# Replacements in a minibinder against an Anaerotignum head-tail connector protein

The target was a head-tail connector protein from Anaerotignum.

Target sequence: MKISDLTIEEVKLFCRAEGEAEEDILFAAIMDAGKQFIQSQTGMSEEEIDTKADLTLAFLMLAADMYENRTYTILTSGKTPNINPAASAIINQYCRIIL

Starting binder sequence: SNTRLIARMDVILSSGRIIPWEVRMRRTDEGPEFILKPADESAISPDELERIRADLRRMANQIRNAIWEVLRTGRTVLVKGPVNLRIRPVQ

In silico complex, binder last:
Amino acid sequence: MKISDLTIEEVKLFCRAEGEAEEDILFAAIMDAGKQFIQSQTGMSEEEIDTKADLTLAFLMLAADMYENRTYTILTSGKTPNINPAASAIINQYCRIIL
Amino acid sequence: SNTRLIARMDVILSSGRIIPWEVRMRRTDEGPEFILKPADESAISPDELERIRADLRRMANQIRNAIWEVLRTGRTVLVKGPVNLRIRPVQ
């Protein structure tokens, strides 16, 4: 399953927010922020991240974090946020920093 | 192994001391790896080096993003954090 195949309603379902029509604008913002974050961390284009199925899982984890904590603006600010370690581990496999 | 120098990184300490580092890249089956190491590791005590590494680990997302920006634009990128960084293209 690709990130581009996900609808707002599917992302809501994953975040346990199904049926909340008033939150469409919030979820659109969350989905945009999640895609931008993965692109900034991996150096991949939107088309490239769409080819990686495990990045879809990381994206959903980011969305759940942003929804639960209302922290999507932190992810887009360029700061280093505390994110779900499993999502971070997936994303870091696509551009590892070795020290 | 086969790594390519893709950028240089000046680690700027609060004292004002500047420690030059190299950013090298290796491609793997799982994507690129950015390898960050001092240009002259013998010029840094092991304790100081490990403290800098710890600081850089906390900045990993910023560093990754800055490296890609340098590669896309060919321009120097500044990063602020526990240490300040100047990441610049290879000249």

Nothing was measured experimentally; all structures and binding effects are computational predictions.

1. With W68R present, the binder's hold on the target was predicted to tighten. Trp68, in the binder's helix, had rested against target Thr42, Gly43 and Cys95. Arg68 instead lay against target Gln41 and hydrogen-bonded to its backbone, while binder Glu30 gained contact with target Tyr94. A long, flexible hydrogen-bond donor may suit this end of a target helix. The mutant became the incumbent.

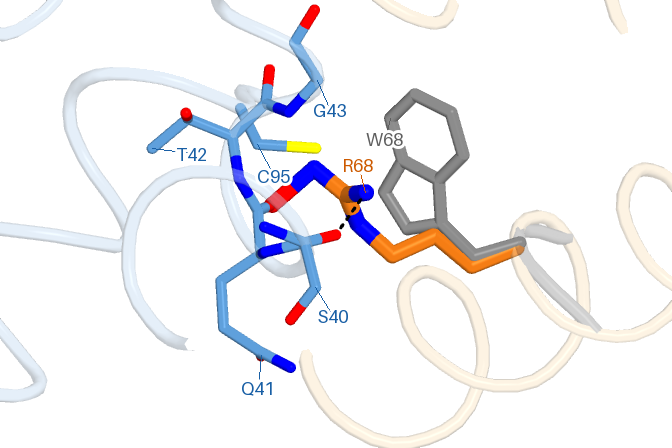
W68R near target Ser40 to Gly43 and Cys95, with the old binder laid onto the new pose (old side chain gray, new orange, target residues blue). The close-ups each come from a single predicted structure, whose polar contacts are dashed; the description keeps to bonds found in a majority of the models.

2. Mutant R27S/D29L/E33L was classified as affinity-reducing in the prediction. In the incumbent, binder Arg27 grazed target Gly43, the backbone of loop residue Asp29 bonded to target Lys52, and Glu33 formed a salt bridge with target Arg96. The mutant could not be placed reliably on the target. Removing the charge at position 33 was a plausible cause, but no replacement was isolated. The incumbent stayed.

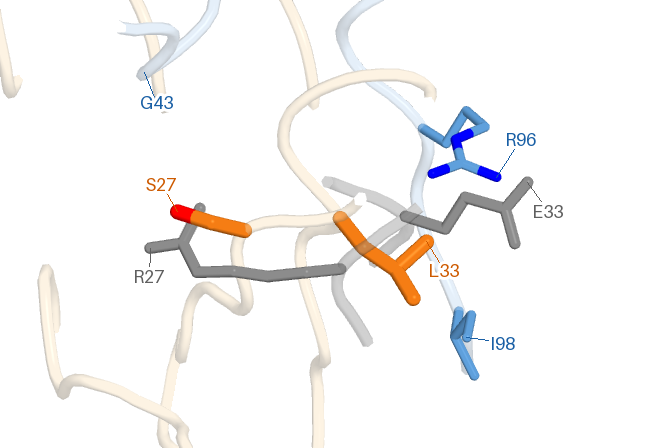
E33L and R27S with target Gly43, Arg96 and Ile98.

3. When E33Y was made, predicted binding went down sharply. Glu33, on the binder's third strand, had paired with target Arg96 and leaned on Ile98. No dependable pose emerged for the mutant, so its contacts were unknown, but a bulky, neutral ring was presumably a poor substitute for a carboxylate beside arginine. Glu33 was kept.

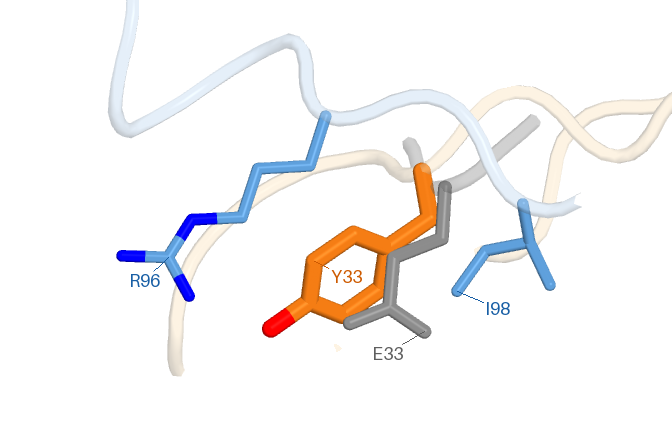
E33Y with target Arg96 and Ile98.

4. With D29S present, the modelled hold on the target remained about the same. Both aspartate and serine at this binder loop position hydrogen-bonded to target Lys52 through their backbone, which probably explained why the side chain mattered little. The replacement was not carried forward.

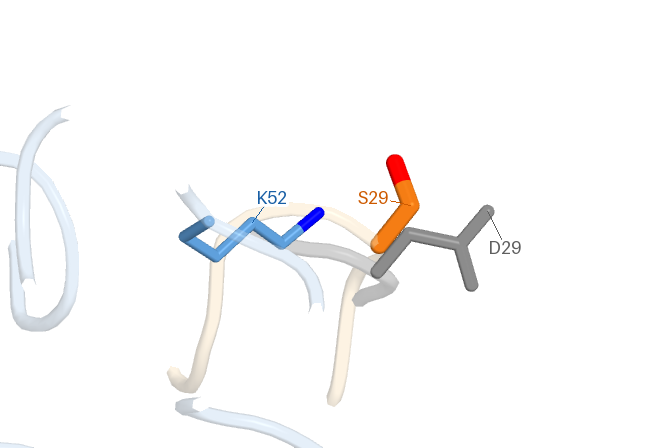
D29S with target Lys52.

5. Mutant T3E/D29S/D47E was computed to be affinity-neutral. Binder positions 3, in a loop, and 47, in the helix, had no persistent contact with the target before or after replacement. Ser29 now only brushed target Lys52, suggesting that the earlier hydrogen bond contributed little. The incumbent was retained.

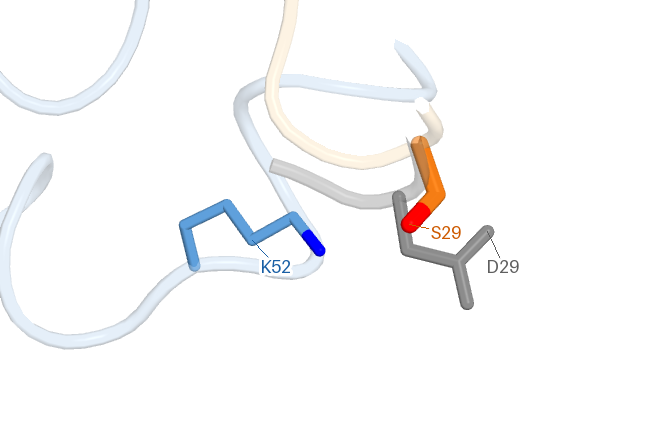
D29S in the triple mutant, with target Lys52.

6. When P32Y was made, predicted binding went up markedly. Pro32, on the binder's third strand, had touched target Thr42 and Cys95 and formed a backbone hydrogen bond with Arg96. Tyr32 kept these, extended its packing to target Gln41 and Gly43, and added backbone bonds with Thr42 and Tyr94. Binder Arg27, Asp29 and Arg68 also settled against target Gly43, Glu48 and Cys95, respectively, although binder Glu30 left Tyr94. Tyrosine supplies the backbone NH that proline lacks, so better strand pairing and the larger ring may both have helped. This mutant became the incumbent.

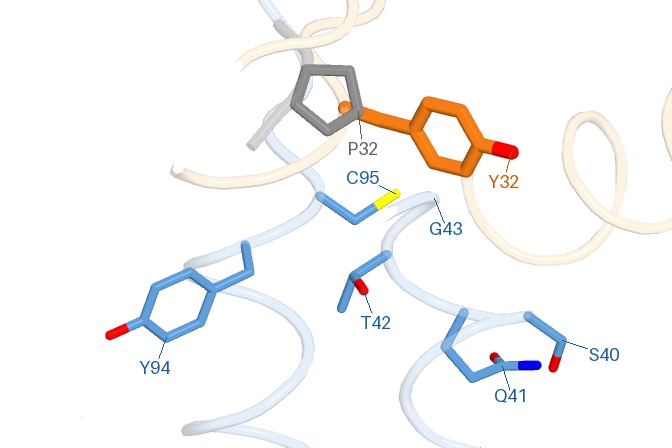
P32Y with target Ser40 to Gly43, Tyr94 and Cys95.

7. With R68H present, the binder's hold was predicted to loosen greatly. Binder Arg68 by now hydrogen-bonded to the backbone and side chain of target Gln41 and to Asn92. His68 instead bonded to the backbone of target Ser40 and lay against Thr42 and Gly43, while binder Arg27 and Asp29 lost their contacts with target Gly43 and Glu48. Histidine was probably too short to bridge Gln41 and Asn92. Arg68 was kept.

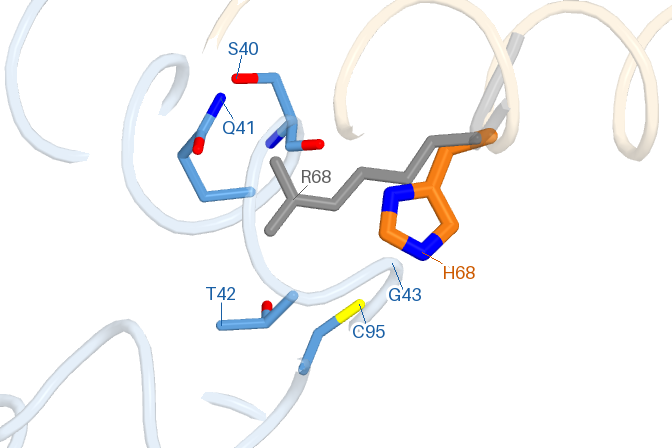
R68H near target Ser40 to Gly43 and Cys95, with the old binder laid onto the new pose.

8. Mutant Y32H was predicted to be affinity-reducing. Binder His32 preserved the backbone bonds with target Tyr94 and Arg96, but lost the one with Thr42 and the packing against Gln41, Thr42, Gly43 and Cys95. Binder Arg27, Asp29 and Arg68 also lost packing, whereas Ala60 gained contact with target Ile97. Strand pairing alone therefore seemed insufficient to explain the benefit of tyrosine, which was retained.

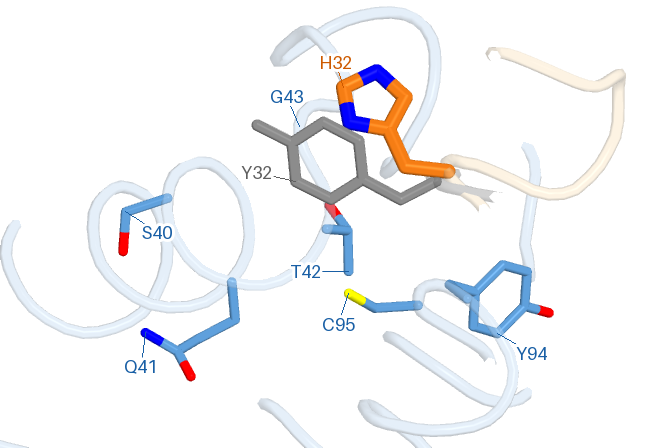
Y32H with target Ser40 to Gly43, Tyr94 and Cys95.

9. When L36V was made, predicted binding stayed about level. Like leucine, valine on the binder's third strand contacted target Ile97 and Leu99 and paired with the backbone of Ile98. Some contacts elsewhere were gained and others lost. A smaller aliphatic side chain appeared adequate here, but the incumbent was unchanged.

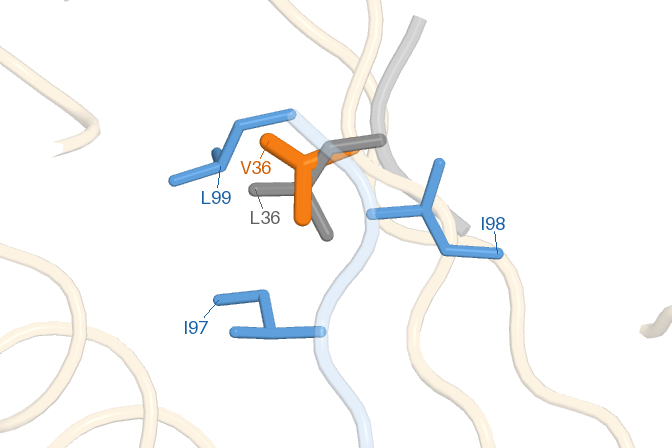
L36V with target Ile97, Ile98 and Leu99.

10. With M25Q/D29P/F34W present, the computed hold on the target tightened. Binder position 25, on the second strand, made no lasting target contact in either form. Pro29 touched target Glu48 as aspartate had, and Trp34 kept phenylalanine's packing against target Cys95 and Ile97 and its backbone bonds with Arg96 and Ile98. Binder Ala60 gained contact with target Ile97. A broader ring or a stiffer loop might have helped, but the contacts singled out no replacement. All three entered the incumbent.

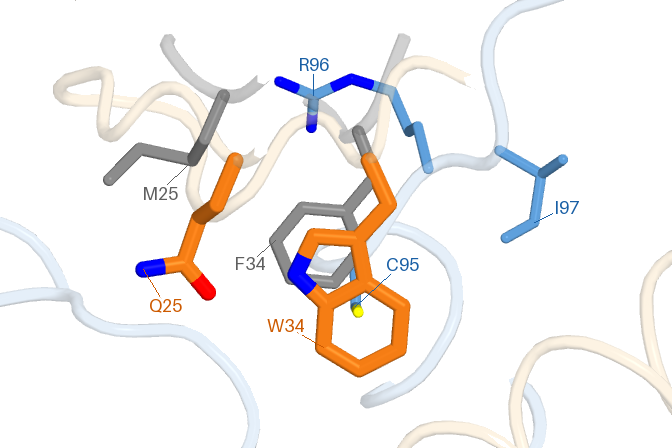
F34W and M25Q with target Cys95, Arg96 and Ile97.

11. Mutant E33D was classified as strongly affinity-reducing in the prediction. Binder Asp33 kept both the salt bridge with target Arg96 and the contact with Ile98, although binder Pro29 and Tyr32 lost their packing against target Glu48 and Gln41. The shorter side chain may have reached Arg96 at the expense of the neighbouring fit, but the contacts did not fully explain so large a loss. Glu33 remained.

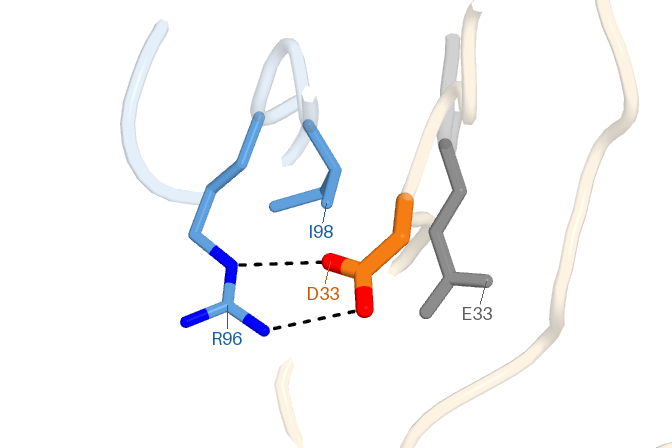
E33D with target Arg96 and Ile98.

12. When E30G was made, predicted binding went down. Binder loop residue Glu30 had formed a salt bridge with target Lys52 and bonded through its backbone to Arg96. Glycine lost both and only skimmed target Met44 and Tyr94. The missing charge and a more flexible loop were both plausible causes. The incumbent was kept.

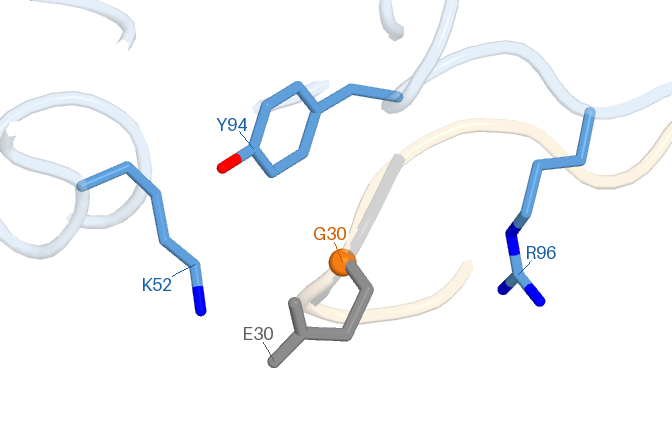
E30G with target Lys52, Tyr94 and Arg96.

13. With R53T present, the binder's predicted hold was essentially unchanged. Arginine and threonine at this position in the binder's helix each made only glancing contact with target Leu99, so there was apparently little to lose. The replacement was not adopted.

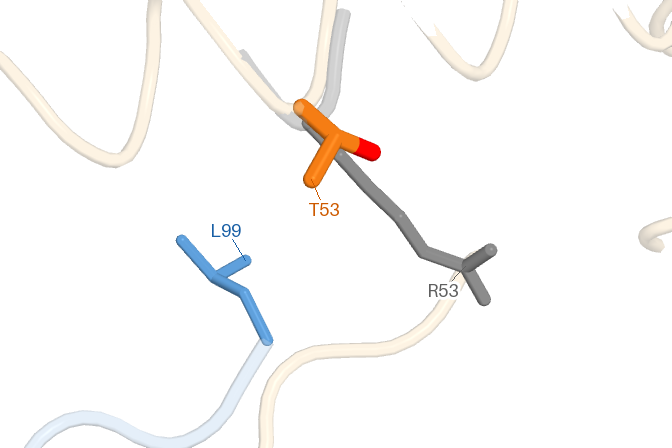
R53T with target Leu99.

14. Mutant R27L was modelled as affinity-neutral. Arg27, on the binder's second strand, had bonded to the backbone of target Gly43 and formed a salt bridge with Glu48, whereas leucine simply rested against Gly43. The polar contacts may have been worth little in competition with water, or the new packing may have compensated. The incumbent stood.

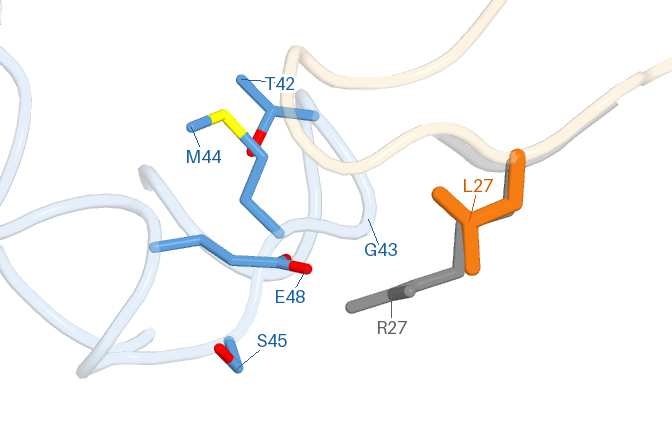
R27L with target Thr42 to Ser45 and Glu48.

15. When L56A/R68N/R72K was made, predicted binding fell steeply. In the binder's helix, Ala56 still touched target Leu99, but Lys72 lost arginine's contact with target Gly78. Asn68 gave up the hydrogen bonds to target Gln41 and Asn92 and scarcely reached Ser40 and Gln41. Binder Glu30 also lost its salt bridge, and Pro29 and Tyr32 lost packing, although Arg53 and Arg57 gained contacts with target Leu99. Given R68H, shortening residue 68 was the likeliest cause, though it was not isolated here. None was kept.

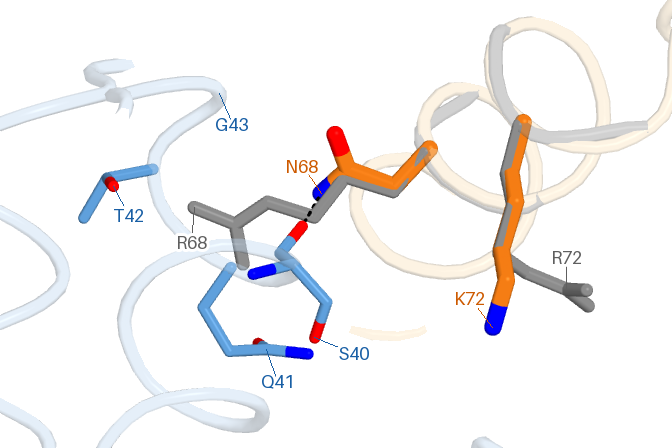
R68N and R72K with target Ser40 to Gly43, the old binder laid onto the new pose.

16. With A60S present, the modelled hold on the target was maintained. Serine in the binder's helix met target Ile97 just as alanine had, suggesting that a small side chain could carry a hydroxyl here at little cost. The incumbent retained Ala60.

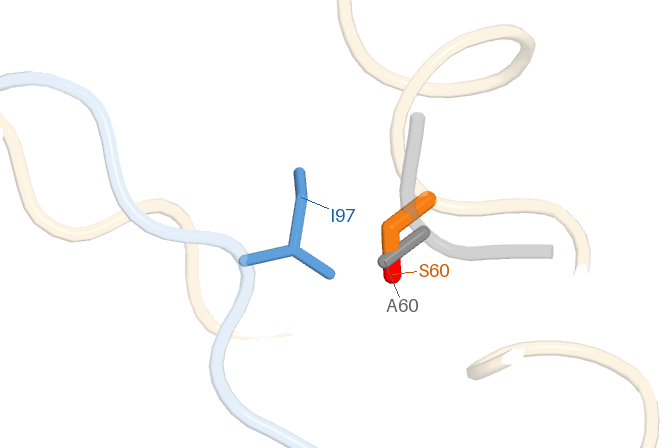
A60S with target Ile97.

17. Mutant P29D/Y32P/R68W, which restored three starting residues, was computed to be strongly affinity-reducing. Binder Asp29 left target Glu48 and only grazed Lys52. Pro32 kept just the contact with target Cys95 and the backbone bond with Arg96. Trp68 covered target Gln41 to Gly43 and Cys95 and bonded to the Gln41 backbone, but lacked arginine's bonds to the Gln41 and Asn92 side chains. Binder Arg27 also lost its salt bridge. The result agreed with the single replacements at positions 32 and 68, without showing each one's share. The incumbent stayed.

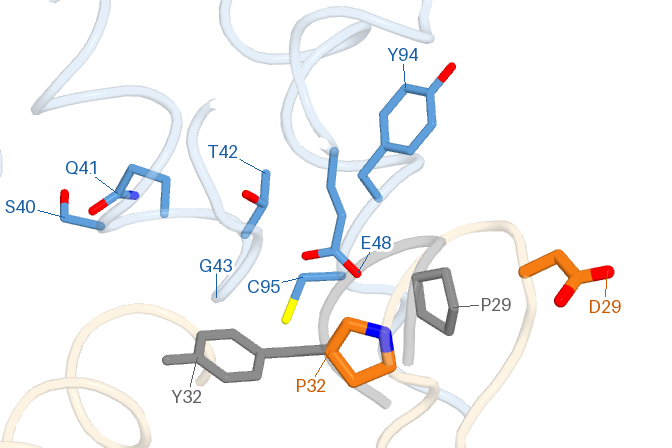
Y32P and P29D with target Ser40 to Gly43, Glu48, Tyr94 and Cys95.

18. When L56M/R57Q/A60G was made, predicted binding hardly moved. Met56 and Gln57 in the binder's helix lay against target Leu99 like their predecessors. Gly60 nearly lost contact with target Ile97, while binder Arg53 gained packing against Leu99. This stretch of helix seemed to accept varied side chains. The mutant was not carried forward.

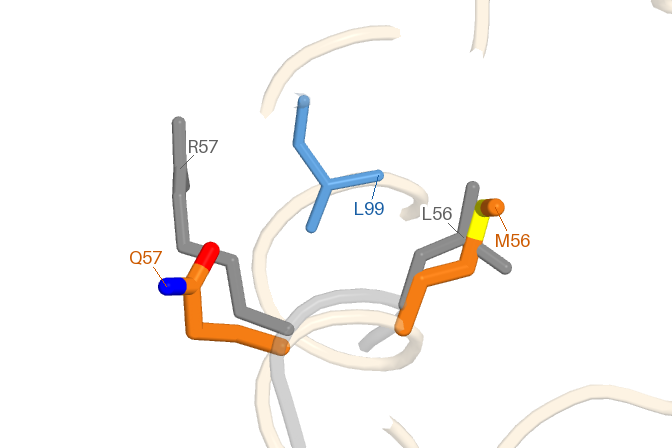
L56M and R57Q with target Leu99.

19. With R72A present, the binder's hold was predicted to stay much the same. Arg72 in the binder's helix had rested on target loop residue Gly78, and alanine made no consistent target contact. That interaction therefore appeared dispensable. The incumbent was unchanged.

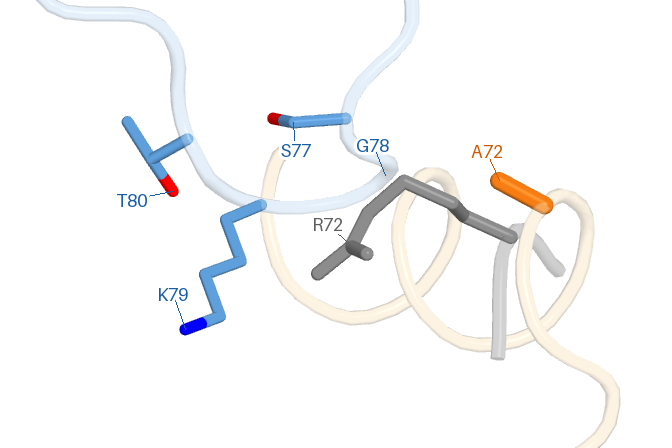
R72A with target Ser77, Gly78, Lys79 and Thr80.

The best design overall was mutant 10, which carried M25Q/D29P/P32Y/F34W/W68R. It was predicted to bind far better than the starting binder, and its interface was modelled with confidence.

Final binder sequence: SNTRLIARMDVILSSGRIIPWEVRQRRTPEGYEWILKPADESAISPDELERIRADLRRMANQIRNAIREVLRTGRTVLVKGPVNLRIRPVQ

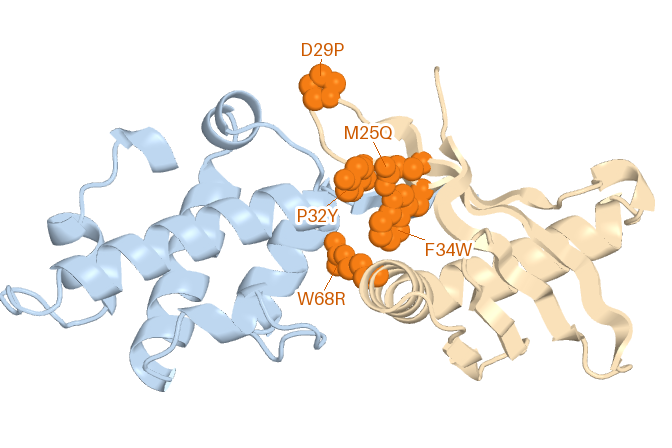
The final complex, with the target pale blue, the binder pale orange and side chains that differ from the start as orange spheres.

The predictions favored a binder whose strand at positions 32 to 36 paired with the target backbone from Tyr94 to Ile98. Position 32 did best as tyrosine, which offered a backbone NH and a ring covering target Gln41 to Gly43 and Cys95. Position 33 called for glutamate opposite target Arg96, with length apparently mattering as well as charge. An aromatic residue at 34 and an aliphatic one at 36 covered target Cys95, Ile97 and Leu99, although other classes of side chain were not tried there.

Beyond the strand, the predictions favored binder Arg68, bridging target Gln41 and Asn92, and binder Glu30, opposite target Lys52. Binder Arg64 contacted target Asn92, Cys95 and Ile97 but was never varied. Binder positions 27, 29, 53, 56, 57, 60 and 72 each tolerated at least one replacement. The changes to avoid, by these predictions, were proline or histidine at 32, aspartate or tyrosine at 33, glycine at 30, and shorter or aromatic substitutes for arginine at 68.